# Design review: a minibinder for an Actinomycetaceae excisionase family protein

The surface covered by the binder was a patch of strands and neighboring loops on an excisionase family DNA binding protein from Actinomycetaceae. It offered exposed hydrophobic side chains, accessible backbone and positively charged arginines to a helical minibinder of 71 residues.

Target sequence: MSAPKSQAGPRTAFVTVDDFAKALSVSPSTVRNAINRGEVHTIRFARAVRIPISEFERLGYGIPAFLLSENGEAA

Starting binder sequence: SESVSDRFARFLDATGDPREVVREGRRLARRLEAEVRAALRRGPTPRAIADERDVDEMRAGLDEPDRLLRA

This is the structural model for those sequences.
């Protein structure tokens, strides 16, 4: 009876620096340094910095499972 | 007490479709812009001025996601 929502896709359109670092198994400082050098693209939303999920693809990485949506809509 | 920045961050963190972010984010930014303009008319407080800056930065950022999605 629930709608079929078994397709995997990114949970969010943008990720935090912390989640990006976790996905690549590097420190948040490493990510911030790459951002400062222009190697990782970011979007600023007022005081928040977010990394587009498409940045994984641009840099040749996969999107890890913890960033994918699978029947997690209700919570 | 919730800032314009906090409202938009929660929207982003809950939205998984980049196309929805562009469309609905622009609608949210327009709503917030109207609220900020009304607040500024009542008095240009430091909070209202900061919120205006935050809305401007949100609109600029939404322009960037549109470009990235096309690349």
């Amino acid at each position: 009876m629930s709608a079929p929502k078994s397709q995997a896709g990114p949970r969010t359109a943008f990720v935090t620096v912390d989640d990006f670092a976790k996905a690549l198994s590097v420190s948040p400082s490493t990510v911030r340094n790459a951002i400062n050098r222009g190697e990782v693209h970011t979007i600023r939303f007022a005081r928040a910095v977010r990394i587009p999920i498409s940045e994984f693809e641009r840099l040749g990485y996969g999107i890890p499972a913890f960033l994918l949506s699978e029947n997690g809509e209700a919570a | 007490s919730e800032s314009v920045s906090d409202r938009f961050a929660r929207f982003l963190d809950a939205t998984g479709d980049p196309r929805e972010v562009v469309r609905e984010g622009r609608r949210l930014a327009r709503r917030l812009e109207a609220e900020v303009r009304a607040a500024l008319r009542r008095g240009p407080t430091p909070r209202a001025i900061a919120d205006e800056r935050d809305v401007d930065e949100m609109r600029a950022g939404l322009d960037e996601p549109d470009r990235l999605l096309r690349a």

All structures and outcomes here were computed by a structural model and remain plausible but untested predictions.

At the start, the binder's first and second helices met target A13, F14, F45 and R50, while its third helix ran past target I43, F45 and A46. Each round made one or more replacements in the parent sequence, meaning the best binder so far, and only an improvement displaced that parent.

## Round 1: D13→K

D13→K reversed a charge in the binder's first helix, where the aspartate formed a salt bridge with target R50. The model indicated a weaker interface, and the replacement was dropped. The variant could not be placed reliably, but a lysine facing an arginine would plausibly turn attraction into repulsion.

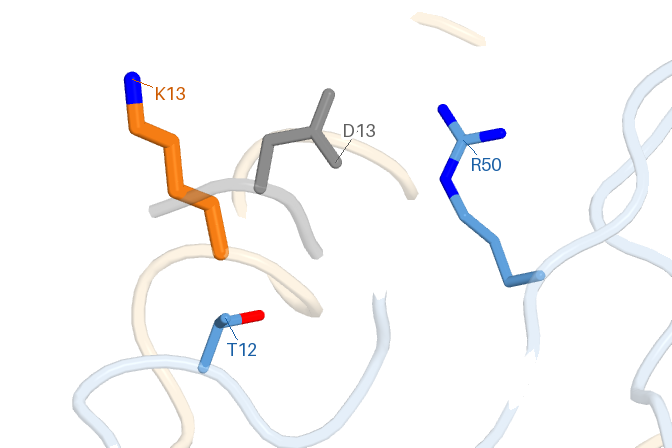
D13→K near target T12 and R50, with the old side chain gray, the new one orange and target residues blue. Dashes in these pictures mark polar contacts in a single prediction; the text follows the consensus of the predictions, so the two can differ.

## Round 2: P65→L

Binder P65, in the third helix, had no lasting contact with the target. Predicted binding improved under P65→L, and the variant became the parent sequence. The leucine rested against target F14 and I43, while binder M58 shifted from target F45 to A46. Leucine probably covered hydrophobic surface that proline left open, and it may also have steadied the helix.

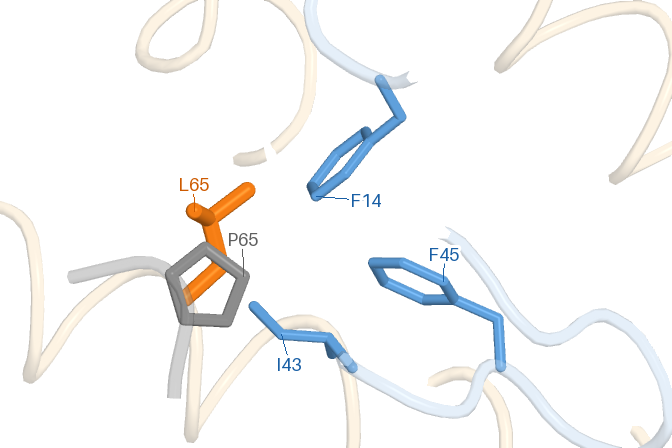
P65→L with target F14, I43 and F45.

## Round 3: E57→D

E57→D shortened an acidic side chain in the binder's third helix that lay against target A46. Against the parent sequence, it lost heavily on predicted binding and was discarded. No dependable arrangement of the complex emerged. Aspartate has less reach and suits helices less well, but the contacts did not establish why the loss was so large in this parent.

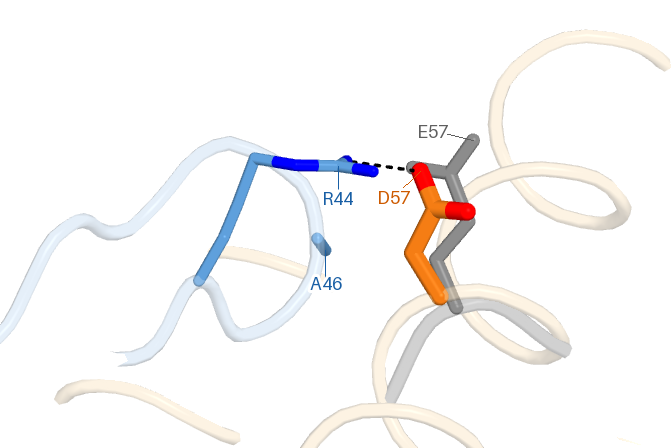
E57→D with target R44 and A46.

## Round 4: D54→P

In this parent, binder D54 touched target A46 and formed a salt bridge with target R47. D54→P disfavored binding in the model and was not kept. The proline only grazed A46 and could not pair with R47. Losing the charge was a likely cause, perhaps compounded by proline's disturbance of the third helix.

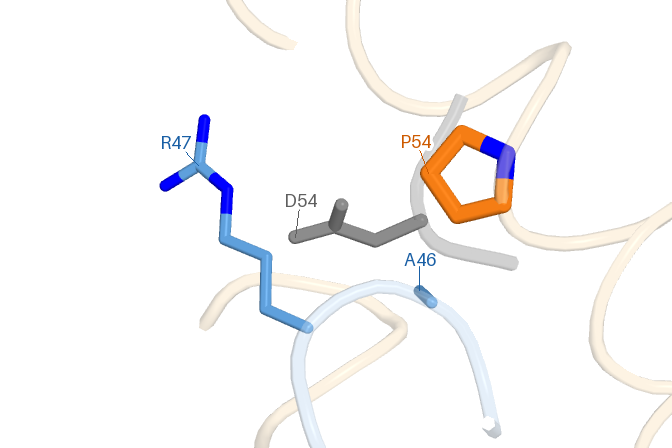
D54→P with target A46 and R47.

## Round 5: P18→E

P18→E altered the binder's second helix where the proline leaned on target A13. The model reported a weakened interface, so the proline stayed. Glutamate still touched A13, and binder M58 gained contact with target F45, leaving the decline unexplained by contacts. Proline's rigidity may have helped to shape this end of the helix.

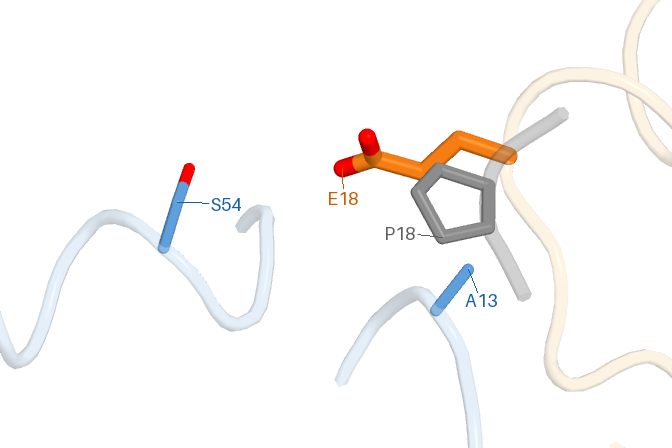
P18→E with target A13 and S54.

## Round 6: D13→Y and V21→Y

Tyrosines replaced binder D13, the partner of target R50, and binder V21, which sat against target F14. Predicted binding was severely impaired, and neither replacement was retained. The model found no convincing way to seat the variant. A lost salt bridge and crowding near F14 were both plausible, but their effects could not be separated.

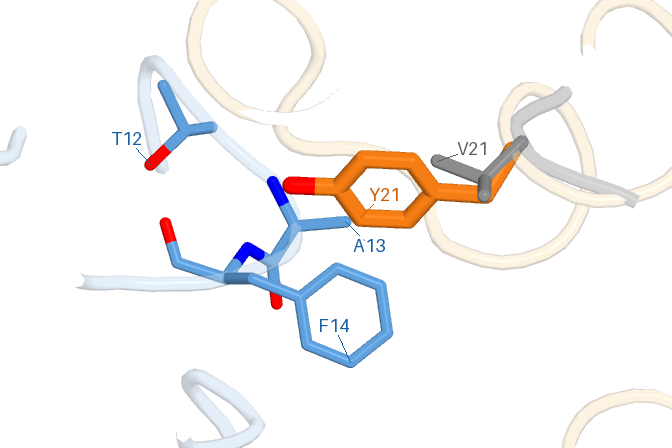
V21→Y with target T12, A13 and F14, shown with the variant overlaid on the earlier design's pose.

## Round 7: G16→D and E57→Y

G16→D changed a binder loop glycine that skimmed target P10, R11, T12 and A13, while E57→Y changed the glutamate beside target A46. The pair fell far behind the parent sequence on predicted binding and was rejected. Its placement on the target was uncertain. The loop may have needed glycine's flexibility, or tyrosine may have been too bulky at position 57.

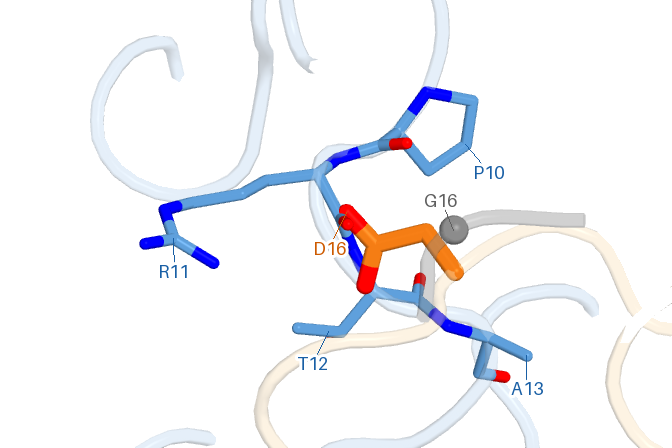
G16→D with target P10, R11, T12 and A13, shown with the variant superimposed on the earlier design's pose.

## Round 8: T15→W and G16→W

Binder T15 made a backbone-to-backbone hydrogen bond with target A13, and binder G16 lightly brushed target P10 through A13. Replacing both with tryptophan disfavored modelled binding, and the parent sequence stood. No trustworthy complex was obtained. Adjacent large rings might have obstructed the close backbone approach, although neither replacement was tested alone.

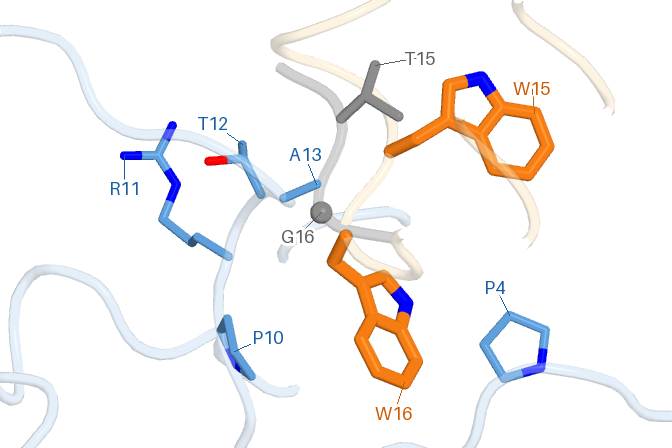
T15→W and G16→W with target P4, P10, R11, T12 and A13.

## Round 9: A9→S and D13→L

A9→S changed a first-helix alanine at the fringe of target A48 and R50, and D13→L replaced the binder aspartate paired with R50. According to the model, the interface weakened, so both were dropped. The variant's position was again unresolved. Every variant lacking D13 had fared poorly, consistent with a useful salt bridge, though the serine could also have contributed here.

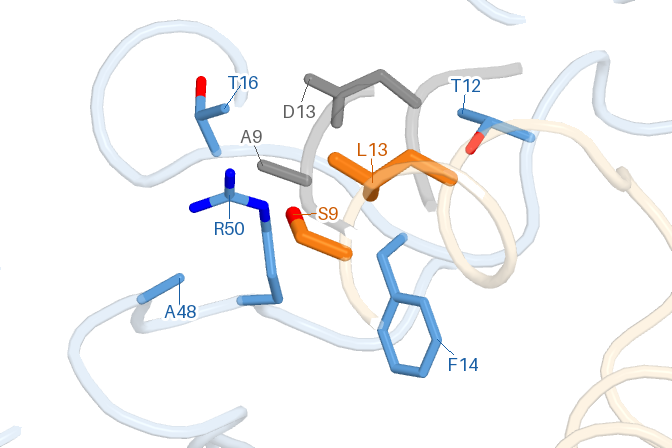
A9→S and D13→L with target T12, F14, T16, A48 and R50.

## Round 10: L65→I

L65→I put an isomer in place of the binder leucine that contacted target F14 and I43. Predicted binding was impaired, and leucine remained. The model gave no secure placement to inspect. Isoleucine branches closer to the backbone, so the result suggested that this site depended on shape as well as hydrophobicity.

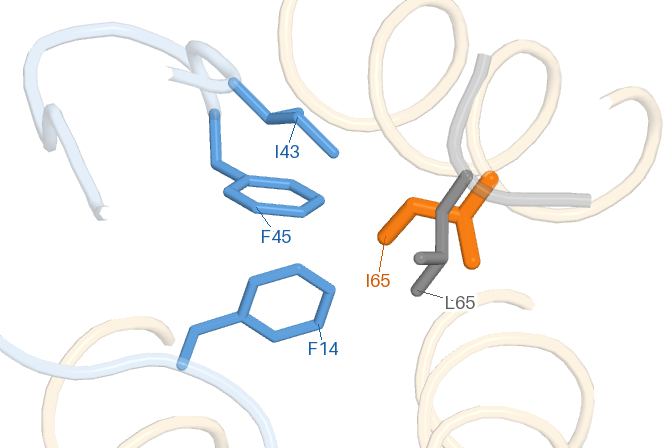
L65→I with target F14, I43 and F45.

## Round 11: L62→S

Binder L62, in the third helix, nestled against target F45. L62→S lost to the parent sequence on predicted binding and was set aside. The serine scarcely reached F45. Binder V21 gained contact with that ring, but binder M58 left target A46 and binder E64 left target I43. A small polar side chain probably could not supply leucine's hydrophobic cover.

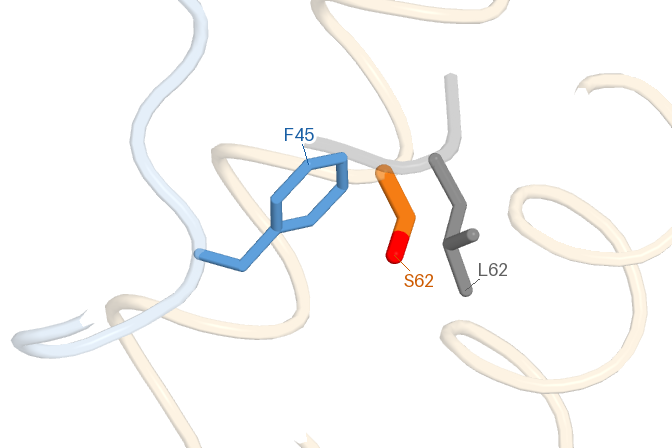
L62→S with target F45.

## Round 12: S5→V

S5→V changed a serine in the binder's first helix that lay alongside target R47. It strongly favored binding in the model and was carried forward with L65. Valine kept the R47 contact, binder S3 gained a hydrogen bond to R47, and binder M58 moved from target A46 back to F45. Valine likely fitted the hydrocarbon portion of the arginine better and may have helped position it for polar partners.

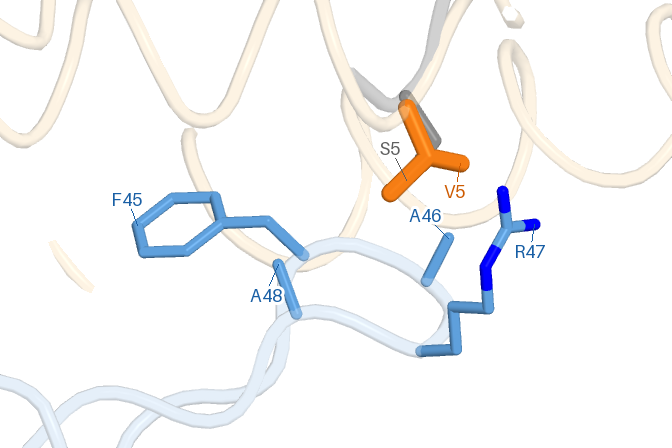
S5→V with target F45, A46, R47 and A48.

## Round 13: S3→D and L68→E

S3→D replaced the binder loop serine hydrogen-bonded to target R47, and L68→E replaced a third-helix leucine touching target I43. The model indicated a stronger interface, and both joined the parent sequence. D3 formed a salt bridge with R47, while E68 lay against target H41 and hydrogen-bonded to it. Binder M58 lost its contact with target F45. Both acids appeared to suit their polar neighbors, but neither could be credited individually.

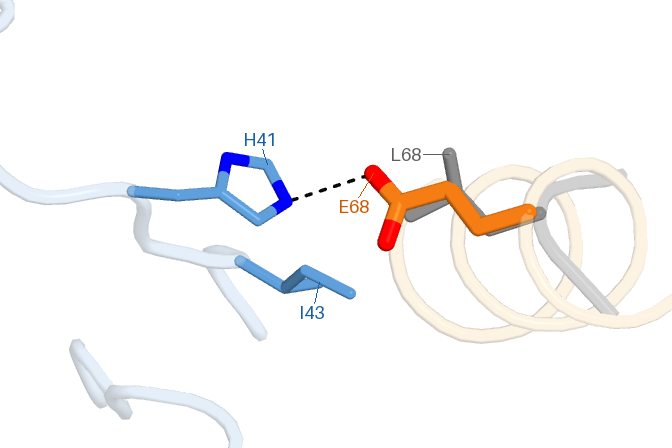
L68→E with target H41 and I43.

## Round 14: E57→L and L65→M

E57→L changed the binder glutamate next to target A46, and L65→M changed the leucine against target F14 and I43. Modelled binding was impaired, and the pair was not adopted. Both new side chains kept those contacts, while binder M58 regained target F45 and binder V21 lost target F14. A subtly poorer fit was possible, but the contacts did not identify which replacement was responsible.

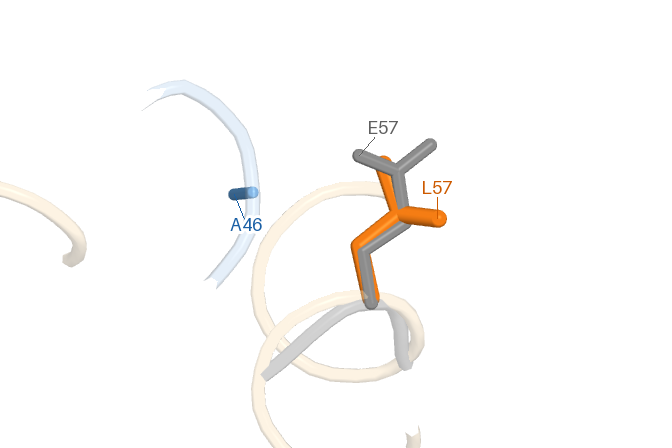
E57→L with target A46.

## Round 15: F8→W

F8→W enlarged the aromatic residue in the binder's first helix that met target F45. It trailed the parent sequence by a wide margin in predicted binding and was discarded. Tryptophan still contacted F45, but binder D6 lost its salt bridge with target R47, and binder E68 no longer rested against target H41. The larger ring may have shifted the binder enough to disturb both edges of the interface.

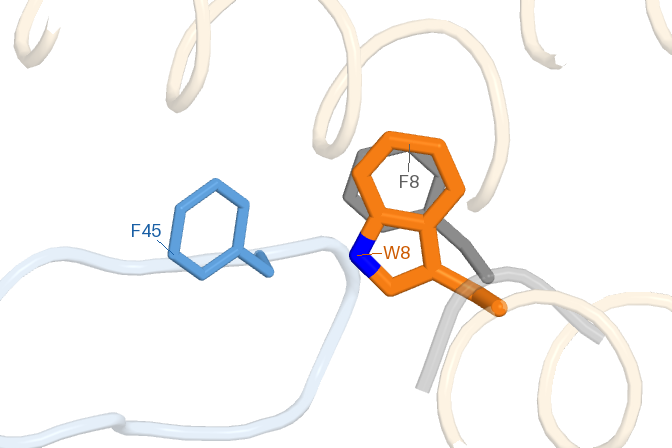
F8→W with target F45.

## Round 16: E57→D

E57→D was tried again at the binder position touching target A46, now in a parent carrying D3, V5 and E68. Its influence on predicted binding was roughly neutral, so E57 stayed. The aspartate maintained contact with A46. The contrast with round 3 suggested that the intervening replacements had made the interface more tolerant, and that glutamate's extra length was not essential.

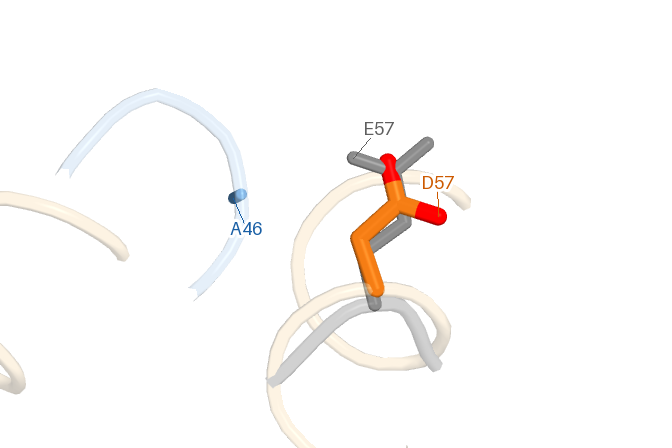
E57→D with target A46.

## Round 17: L12→F

Binder L12, in the first helix, contacted both F14 and F45 of the target. The model showed a much weaker interface with L12→F, which was rejected. Phenylalanine lost both contacts and only brushed target T12. Binder L65 also lost target I43, although binder M58 gained target F45. The rigid ring apparently could not fit where leucine had.

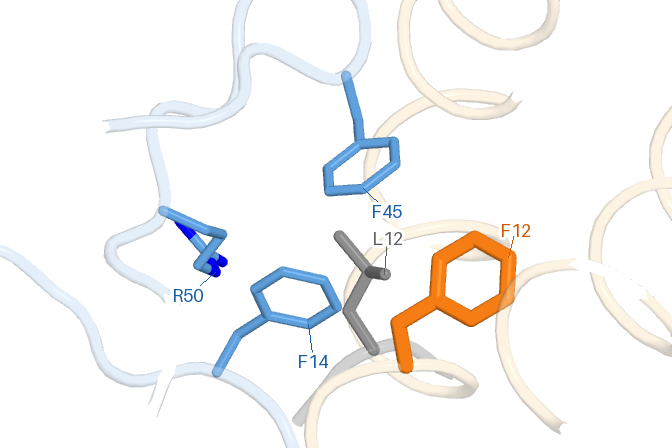
L12→F with target F14, F45 and R50.

## Round 18: G61→Y

G61→Y added a large side chain where the binder's third helix passed close to target I43, R44 and F45, touching them only lightly. Predicted binding was greatly impaired, and glycine was kept. The model could not settle on a credible complex. The sparse contact of glycine may have reflected a tight approach with no room for a ring.

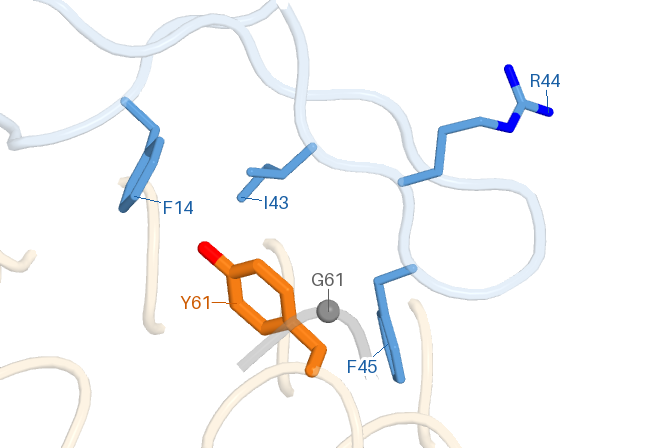
G61→Y with target F14, I43, R44 and F45.

## Round 19: L62→Y

L62→Y placed an aromatic residue where the binder leucine met target F45. It lost badly to the parent sequence on predicted binding and was dropped. Tyrosine made only glancing contact with F45. Binder M58 gained that ring, but binder E64 lost target I43, and binder E68 no longer lay against target H41. Together with round 11, this suggested a need for a medium-sized nonpolar side chain.

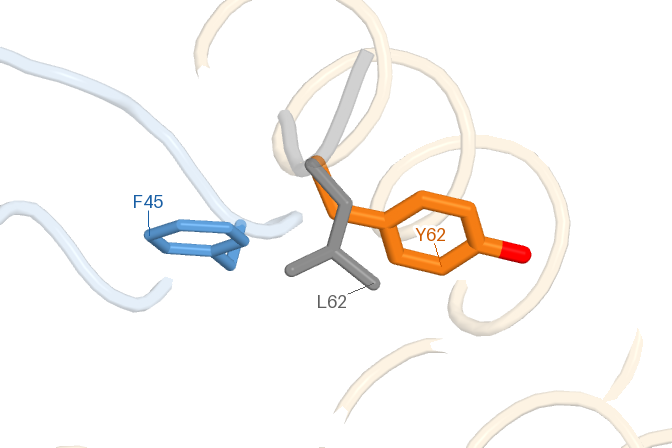
L62→Y with target F45.

## What the target favored

The best design came from round 13 and carried S3→D, S5→V, P65→L and L68→E. Its predicted binding was far better than that of the starting binder, and the model was confident in its interface.

Final binder sequence: SEDVVDRFARFLDATGDPREVVREGRRLARRLEAEVRAALRRGPTPRAIADERDVDEMRAGLDELDRELRA

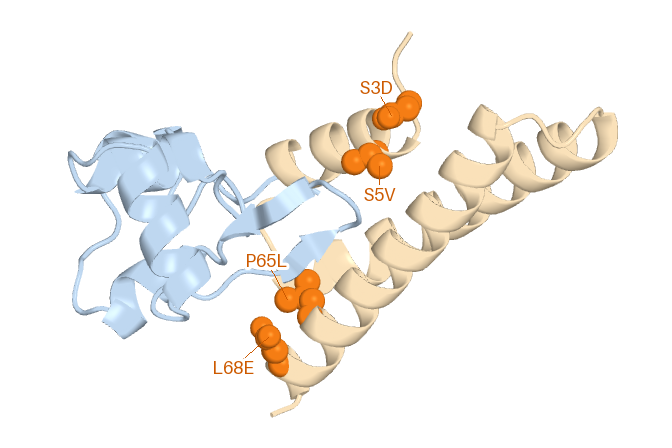
The final complex, with the target pale blue, the binder pale orange and side chains that differ from the start shown as orange spheres.

The predictions favored a closely fitted hydrophobic center over target F14, I43 and F45. Binder F8, L12, V21, L62 and L65 supplied it, with E64 also touching I43. Leucine was preferred at positions 12, 62 and 65, and phenylalanine over tryptophan at position 8.

Around that center, the predictions favored acidic partners for the target's arginines. Binder D13 paired with R50, while D3 and D6 paired with R47, beside the small nonpolar V5, which gave the largest predicted gain. Binder E68 reached target H41, though its benefit was assessed only together with D3. Binder D54 and E57 lay by target A46, where aspartate was preferred to proline at 54 and either acid served at 57 in the final parent. Binder P18 and the backbone of T15 held target A13.

The changes to avoid, by these predictions, were larger rings at binder positions 8, 12, 61 and 62, serine at 62, isoleucine at 65, glutamate at 18 and loss of the acid at 13 or 54. Paired replacements also argued, less directly, for leaving T15, G16 and V21 compact.